# Editing an antibody Fv against a Clostridioides difficile 3H domain-containing protein

The target is a 3H domain-containing protein from Clostridioides difficile.

Target sequence: MRARGFEIIATPQGYIIYNQPYFTKQIKCKNHKDSKEIYDELKIIVDLGGIIKDVIVNHPTYGQITAELNIYSKMDIDNFMKKVETNEFKQLSVLTECSHIHTIEAIKEETIEAIVKELKDNGILS

Starting Fv, numbered sequentially along each chain: VH: QVQLKESGPGLVAPSQSLSITCTVSGFSLTSYGVNWVRQPPGKGLEWLGMILPLGFTGYNSALKSRLSISKDNSKSQVFLKMNSLHTDDTARYYCAREDDTPFDYWGQGTTLTVSS VL: DIQMTQSPASLSASVGETVTITCRASGNIDGKVAWYQQKQGKSPQLLVYYASNLADGVPSRFSGSGSGTQYSLKINSLQPEDFGSYYCQHDYTAPFTFGGGTKLEIK

Predicted complex (target, then binder):
Amino acid sequence: MRARGFEIIATPQGYIIYNQPYFTKQIKCKNHKDSKEIYDELKIIVDLGGIIKDVIVNHPTYGQITAELNIYSKMDIDNFMKKVETNEFKQLSVLTECSHIHTIEAIKEETIEAIVKELKDNGILS
Amino acid sequence: QVQLKESGPGLVAPSQSLSITCTVSGFSLTSYGVNWVRQPPGKGLEWLGMILPLGFTGYNSALKSRLSISKDNSKSQVFLKMNSLHTDDTARYYCAREDDTPFDYWGQGTTLTVSS
Amino acid sequence: DIQMTQSPASLSASVGETVTITCRASGNIDGKVAWYQQKQGKSPQLLVYYASNLADGVPSRFSGSGSGTQYSLKINSLQPEDFGSYYCQHDYTAPFTFGGGTKLEIK
Repeated sequence: MRARGFEIIATPQGYIIYNQPYFTKQIKCKNHKDSKEIYDELKIIVDLGGIIKDVIVNHPTYGQITAELNIYSKMDIDNFMKKVETNEFKQLSVLTECSHIHTIEAIKEETIEAIVKELKDNGILS
Repeated sequence: QVQLKESGPGLVAPSQSLSITCTVSGFSLTSYGVNWVRQPPGKGLEWLGMILPLGFTGYNSALKSRLSISKDNSKSQVFLKMNSLHTDDTARYYCAREDDTPFDYWGQGTTLTVSS
Repeated sequence: DIQMTQSPASLSASVGETVTITCRASGNIDGKVAWYQQKQGKSPQLLVYYASNLADGVPSRFSGSGSGTQYSLKINSLQPEDFGSYYCQHDYTAPFTFGGGTKLEIK
């Protein structure tokens, strides 16, 4: 698990933010029955303070495919779900028929641990 | 009317990076996938990779470490980026539309020459 | 990865003849074969998909057939505009590899 974070430094003109290491983990998730289960998974991660960087799928037709997500907030989830729901047919099967991997990031290691625990308690991890 | 058109730099030195743009019209990148294919002079066709409507990408495993495909749905553009070019990357590069059928529309292709 | 072995690599025939080009997959591809025509200096154009369905606007003298690992493209009553290169491709599972091509020349 890699550490990432940021540091805020006060100056006479205001605040400056540096890039700092976040904690990073790849989690394997079960396939979903429908779009609601997709939403619930993303919401658990974001509500606990996680960032969802991507999704990786080994699809029977498309092979190993990856989508960069960069989901930080509920608004990002809502925007992603609009894309999923307006793509009427073939792309939904990627998330409903296949297990998948997310790369998640968080400022604190305990955030990652809480996310993994909550996903496991909800039967989402495979 | 469905159209795809590739544009790129034409000539690039070895070890440099390539960026080719596929501009599409007559269809939406939110409804159709786009695939990249190349053809070295006098040789056959080689599948490079794809980008799907939701933004999923997949790549030819032999080239995966050097390739990146992205798109801008609002500009109707798909981008192929390739790093660490070799002279063997000299080819005509095509983008082609995909749906549930194989590649039904192709661009005219753009030639890349990799030479010192 | 599934490889497509296409034969022959080149073929000469007269106008009016019937020719057959074959493609063998290294594993079962369940009819997920496309055939393309590429005329000199032009982009490939789809002829046949899912082994036997003609793409829109393709003359009925073209036909595809096959199953499992063995597939063919047949051109009946060859016309002058049919010369060029022909490629098979599978779309069963990525990577979507092409055959090596067949160059069809008119005698």

Nothing here is measured: structures and binding effects alike are computational predictions.

## Step 1: heavy-chain serine 31 to alanine, glycine 55 to asparagine

Compared with the starting design, the binder carrying both edits shows a large gain in predicted affinity and becomes the reference.

Neither residue makes much contact. In CDR-H1, Ser31 grazes target Lys90, whereas Ala31 grazes Glu88 and Phe89. Position 55, in CDR-H2, only brushes target Thr66 and Ala67 either way. The larger changes are elsewhere: heavy-chain Leu52 and Pro53 settle against target Phe89, heavy-chain Glu98 meets target Tyr62, and heavy-chain Leu54 leaves target Gln91. The benefit may come from reseating the loops, though neither edit can be credited alone.

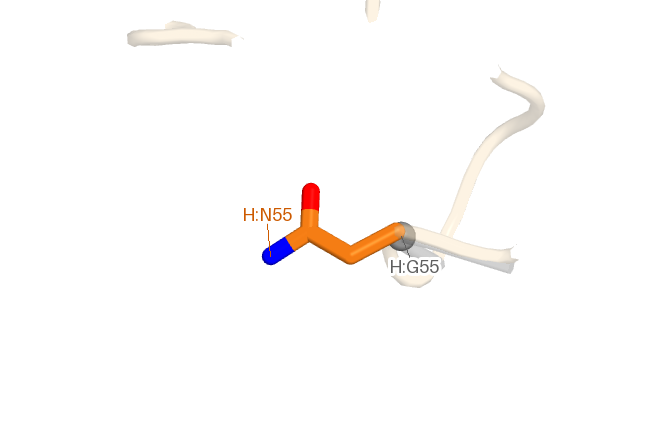
Heavy-chain glycine 55 to asparagine, old residue in gray and new in orange, with no target residue (blue in close-ups) near enough to draw. In every panel, a dashed line is a polar contact in that particular model; some don't hold up in repeat predictions, and the text doesn't count them.

## Step 2: heavy-chain threonine 57 to isoleucine

This edit severely compromises predicted affinity, so the reference stays.

Thr57, in CDR-H2, hydrogen-bonds to the backbone of target Thr66, a strand residue, through both its own backbone and its side chain. Isoleucine is similarly branched but has no hydroxyl, and the variant cannot be placed reliably on the target. The hydroxyl probably helps fasten the loop to the strand.

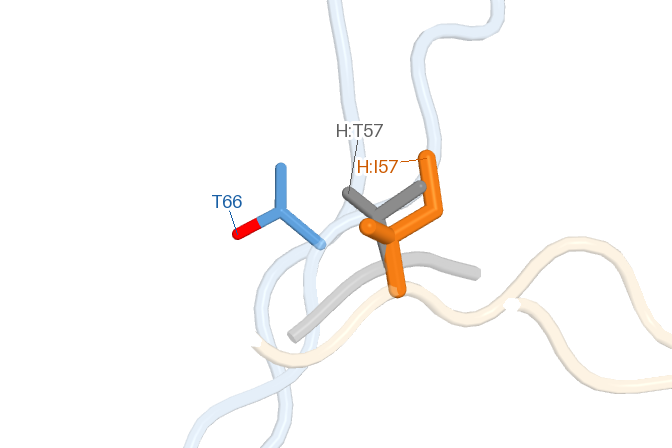
Heavy-chain threonine 57 to isoleucine, overlaid on the reference pose beside target Thr66.

## Step 3: heavy-chain asparagine 55 to arginine

For this variant, the predicted strength of binding shrinks sharply, and Asn55 is kept.

Where the neutral asparagine lightly touches target Thr66 and Ala67, arginine brings a positive charge close to target Lys83. Repulsion between the two is the likely cost.

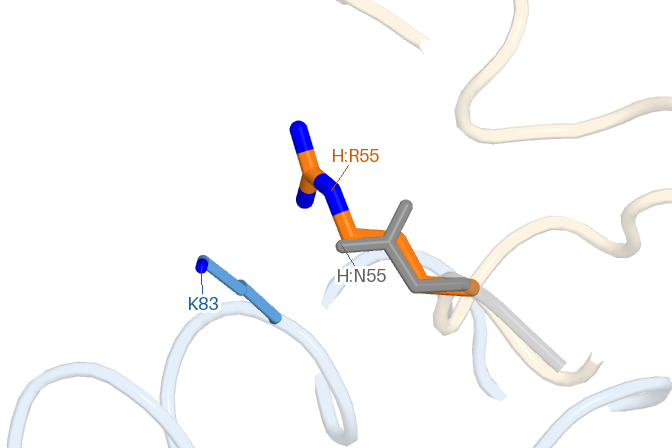
Heavy-chain asparagine 55 to arginine, with target Lys83.

## Step 4: heavy-chain proline 53 to tyrosine, asparagine 55 to glycine

Following these edits, the Fv is predicted to bind far more weakly. Neither is carried forward.

Pro53 rests on target Phe89. Tyr53 instead lies against target Asn87 and Gln91 and hydrogen-bonds to the Lys90 backbone, while position 55 stays peripheral. Heavy-chain Leu52 and Leu54 also pick up target Gln91, but Leu52 loses target Phe89 and heavy-chain Glu98 loses target Tyr62. The new contacts seem a poor exchange for those aromatic ones. Removing proline and restoring glycine could also loosen the loop.

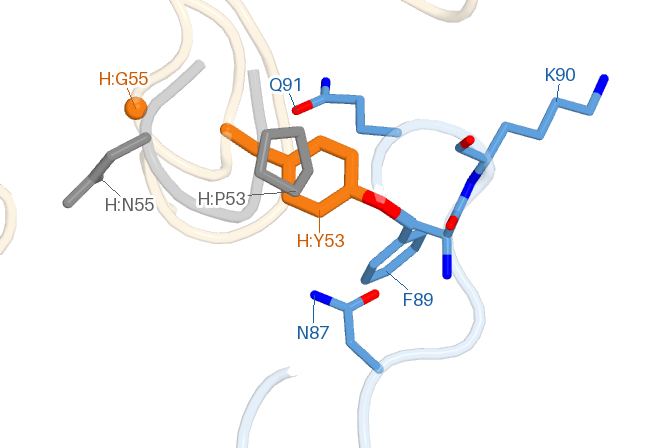
Heavy-chain proline 53 to tyrosine and asparagine 55 to glycine, with target Asn87, Phe89, Lys90 and Gln91.

## Step 5: heavy-chain alanine 31 to leucine, glycine 58 to tyrosine

The computed verdict on this pair is greatly reduced binding, and the reference stands.

Ala31 skims target Glu88 and Phe89, and Gly58, in CDR-H2, skims target Gln64 and Ile65. Both replacements are much larger, so crowding at either site is plausible, but there is no dependable model of the complex to check this against.

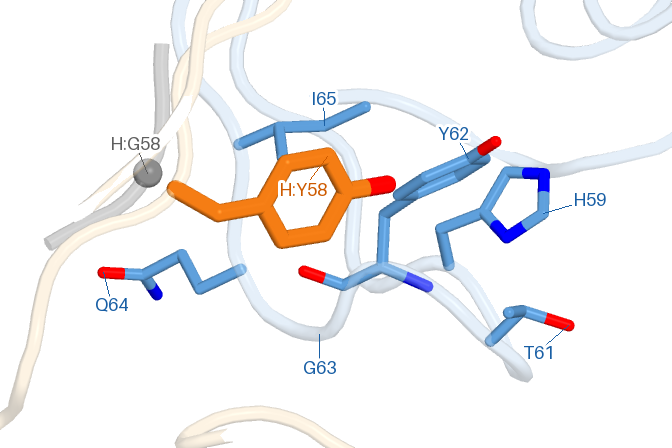
Heavy-chain glycine 58 to tyrosine, overlaid on the reference pose near target Tyr62, Gln64, Ile65 and their neighbors.

## Step 6: heavy-chain phenylalanine 56 to serine

Compared with the reference, the binder carrying serine shows a large loss of predicted affinity and is dropped.

Phe56, in CDR-H2, nestles among target Val55, Ile65, Thr66, Ala67 and Val94. Small, polar serine cannot cover this mostly hydrophobic patch, and no convincing bound arrangement emerges. As a lone edit, this is good evidence that the ring is an anchor.

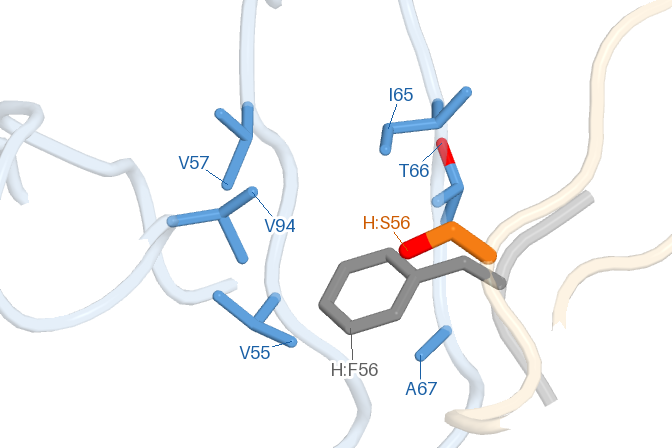
Heavy-chain phenylalanine 56 to serine, overlaid on the reference pose with target Val55, Val57, Ile65, Thr66, Ala67 and Val94.

## Step 7: heavy-chain leucine 54 to aspartate, light-chain aspartate 91 to leucine

Together these edits heavily compromise modelled affinity, and both are discarded.

Heavy-chain Leu54 lies against target Lys83 and Asn87, while light-chain Asp91, in CDR-L3, just reaches target Thr61. An aspartate near a lysine might look attractive, but it gives up nonpolar surface and is costly to strip of water. The variant's placement is uncertain, and the light-chain edit could equally be responsible.

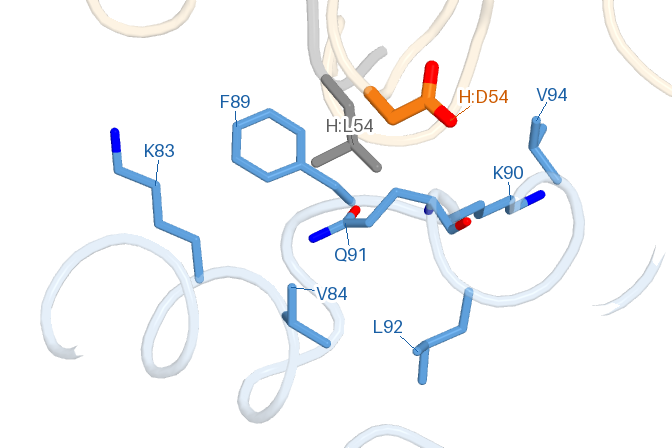
Heavy-chain leucine 54 to aspartate, with target residues including Lys83, Val84, Phe89 and Gln91.

## Step 8: heavy-chain leucine 52 to alanine, aspartate 100 to asparagine

For this variant, the computed strength of binding shrinks greatly, leaving the reference in place.

Leu52 touches both Tyr62 and Phe89 of the target, and Asp100, in CDR-H3, forms a salt bridge with target Lys90. Alanine has less reach and asparagine has no charge. Either loss could matter, and the new contacts cannot be modelled with confidence.

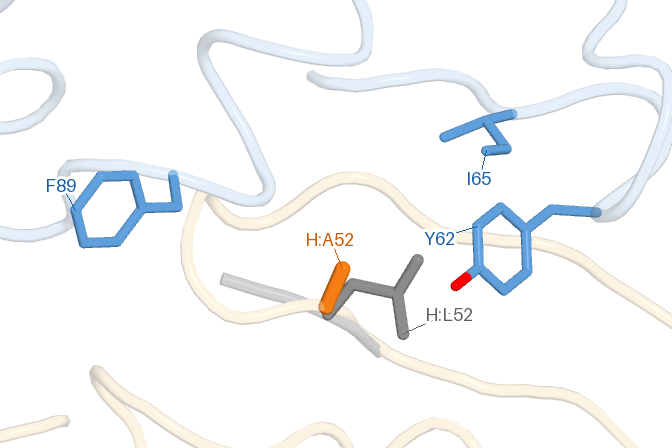
Heavy-chain leucine 52 to alanine, with target Tyr62, Ile65 and Phe89.

## Step 9: heavy-chain proline 53 to glutamine, phenylalanine 56 to histidine

Following these edits, the Fv is expected to bind much more weakly, so neither is kept.

No trustworthy pose results. Glutamine replaces the rigid ring that sits on target Phe89, and histidine offers a smaller, more polar ring to the hydrophobic patch around target Ile65. That agrees with step 6, although histidine's own share is unknown.

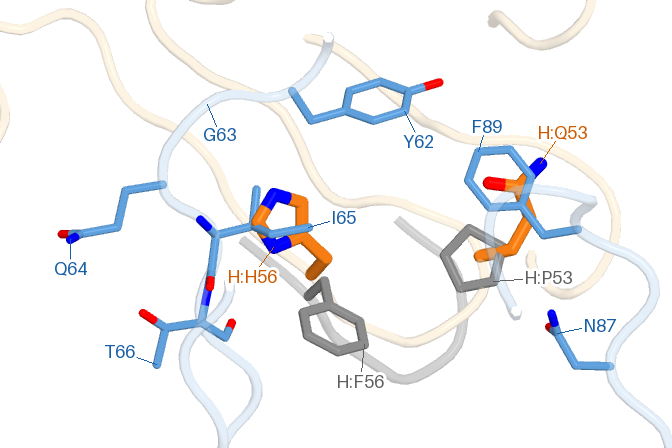
Heavy-chain proline 53 to glutamine and phenylalanine 56 to histidine, overlaid on the reference pose with target residues including Ile65, Thr66 and Phe89.

## Step 10: heavy-chain alanine 31 to serine, proline 53 to glycine

The predicted verdict is much reduced binding, and the reference is unchanged.

Serine restores the starting residue at a spot where alanine grazes target Glu88 and Phe89. Glycine removes the proline ring from target Phe89 and frees the backbone. Either might undo the arrangement reached in step 1, but the modelled complex is too uncertain to say.

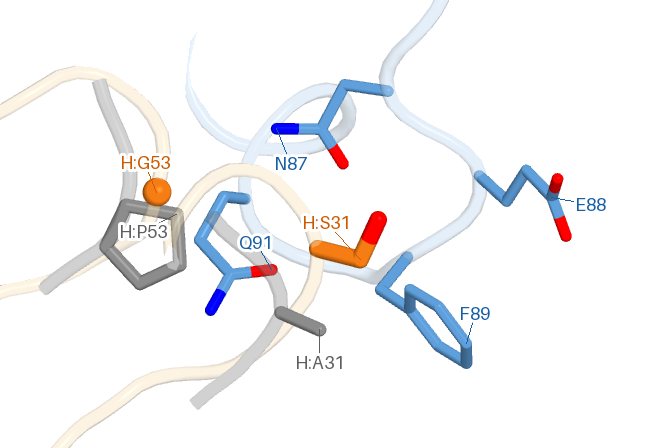
Heavy-chain alanine 31 to serine and proline 53 to glycine, with target Asn87, Glu88, Phe89 and Gln91.

## Step 11: heavy-chain methionine 50 to arginine, proline 53 to valine

Against the reference, this binder shows a steep loss of predicted affinity and is set aside.

Met50, in CDR-H2, leans on target Tyr62, and Pro53 on target Phe89. The variant has no reliable placement. Arginine may bury a charge, while valine keeps a nonpolar side chain but loses proline's backbone constraint.

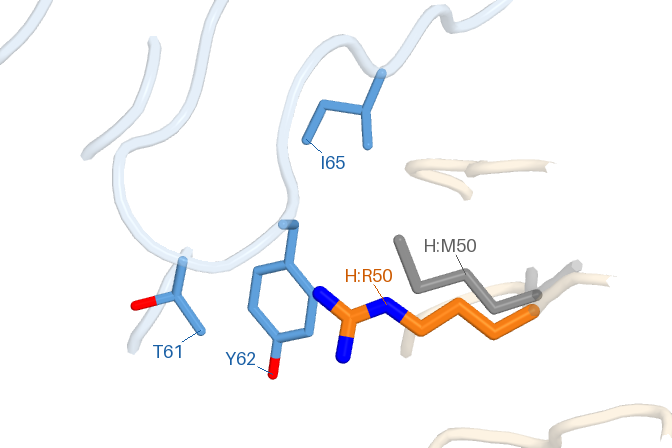
Heavy-chain methionine 50 to arginine, overlaid on the reference pose with target Thr61, Tyr62 and Ile65.

## Step 12: light-chain valine 33 to leucine

This edit boosts predicted affinity, and the variant becomes the reference.

Neither residue at this CDR-L1 position makes lasting contact with the target. However, light-chain Phe96 regains a contact with target Thr61 that it has in the starting design. The larger leucine may adjust the packing behind CDR-L3, though the contacts do not show how.

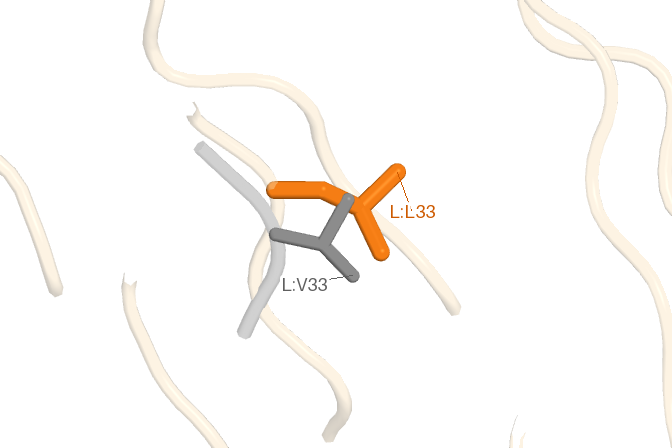
Light-chain valine 33 to leucine, with no target residue near enough to draw.

## Step 13: heavy-chain leucine 52 to aspartate, glycine 58 to methionine

For this variant, the expected strength of binding shrinks drastically, and both edits are dropped.

In the current reference, Leu52 sits among target Tyr62, Phe89 and Leu92, an unwelcoming place for a carboxylate. Methionine adds bulk where Gly58 skims target Gln64 and Ile65. These explanations echo steps 8 and 5, but without a credible pose both remain inferences.

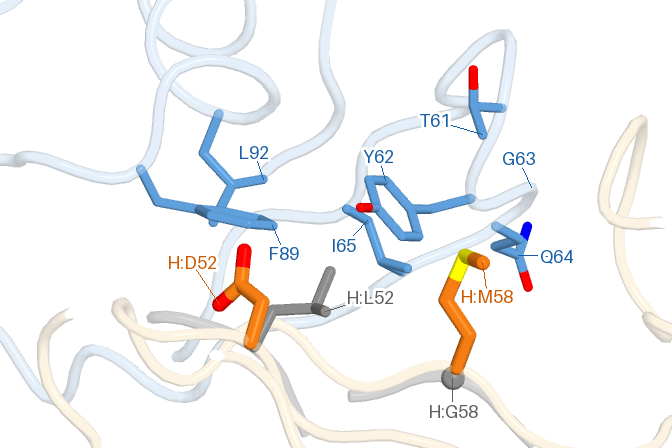
Heavy-chain leucine 52 to aspartate and glycine 58 to methionine, overlaid on the reference pose with target residues including Tyr62, Gln64, Ile65, Phe89 and Leu92.

## Step 14: light-chain tyrosine 92 to lysine, threonine 93 to arginine

Following these edits, the Fv is predicted to bind about as strongly as before, so the reference is retained.

Position 92, in CDR-L3, only brushes target Pro60 and Thr61 with either side chain. Thr93 hydrogen-bonds to the backbone of target Pro60, whereas Arg93 merely grazes Pro60 and Thr61. That bond appears dispensable, unless the new side chains compensate for it.

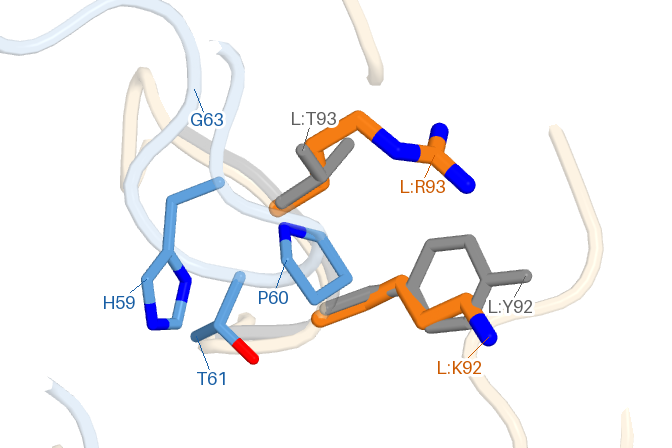
Light-chain tyrosine 92 to lysine and threonine 93 to arginine, with target His59, Pro60, Thr61 and Gly63.

## The final design and what the predictions favor

The best design comes from step 12. It carries heavy-chain serine 31 to alanine and glycine 55 to asparagine, plus light-chain valine 33 to leucine. Its predicted binding is far better than the start's, and its interface is modelled confidently.

Final Fv: VH: QVQLKESGPGLVAPSQSLSITCTVSGFSLTAYGVNWVRQPPGKGLEWLGMILPLNFTGYNSALKSRLSISKDNSKSQVFLKMNSLHTDDTARYYCAREDDTPFDYWGQGTTLTVSS VL: DIQMTQSPASLSASVGETVTITCRASGNIDGKLAWYQQKQGKSPQLLVYYASNLADGVPSRFSGSGSGTQYSLKINSLQPEDFGSYYCQHDYTAPFTFGGGTKLEIK

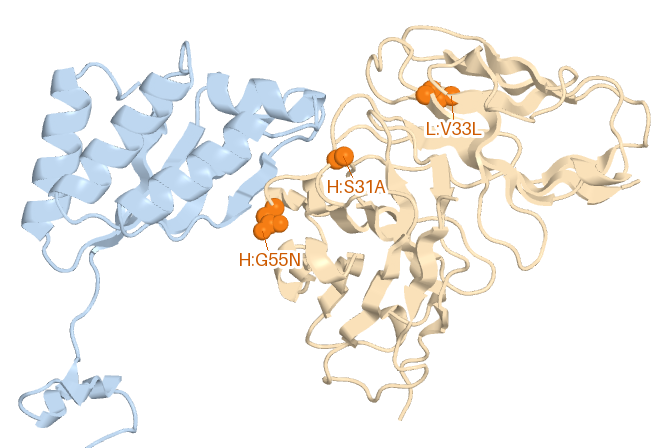
The final complex, with the target in pale blue, the binder in pale orange and side chains that differ from the start as orange spheres.

The predictions favor a largely hydrophobic CDR-H2 secured by hydrogen bonds. The clearest cases are a large nonpolar ring at heavy-chain 56, which ends up against target Val55, Ile65, Thr66, Ala67, Leu92 and Leu95, and a hydroxyl at heavy-chain 57 for the target Thr66 backbone. Paired edits also suggest keeping heavy-chain Met50, Leu52 and Pro53 over the surface formed by target Tyr62, Phe89 and Leu92.

Around that core, heavy-chain Glu98 and Thr101 and light-chain Ala94 and Phe96 surround target Tyr62, while heavy-chain Asp100 and Lys64 hydrogen-bond to target Gln91 and Gln64, respectively. Heavy-chain Ala31 with Asn55, and light-chain Leu33, seem to help indirectly, and light-chain 92 and 93 tolerate long, basic side chains.

The predictions disfavor positive charge near target Lys83 and polar replacements in the hydrophobic core. Less certainly, they also disfavor bulk at heavy-chain 31 or 58.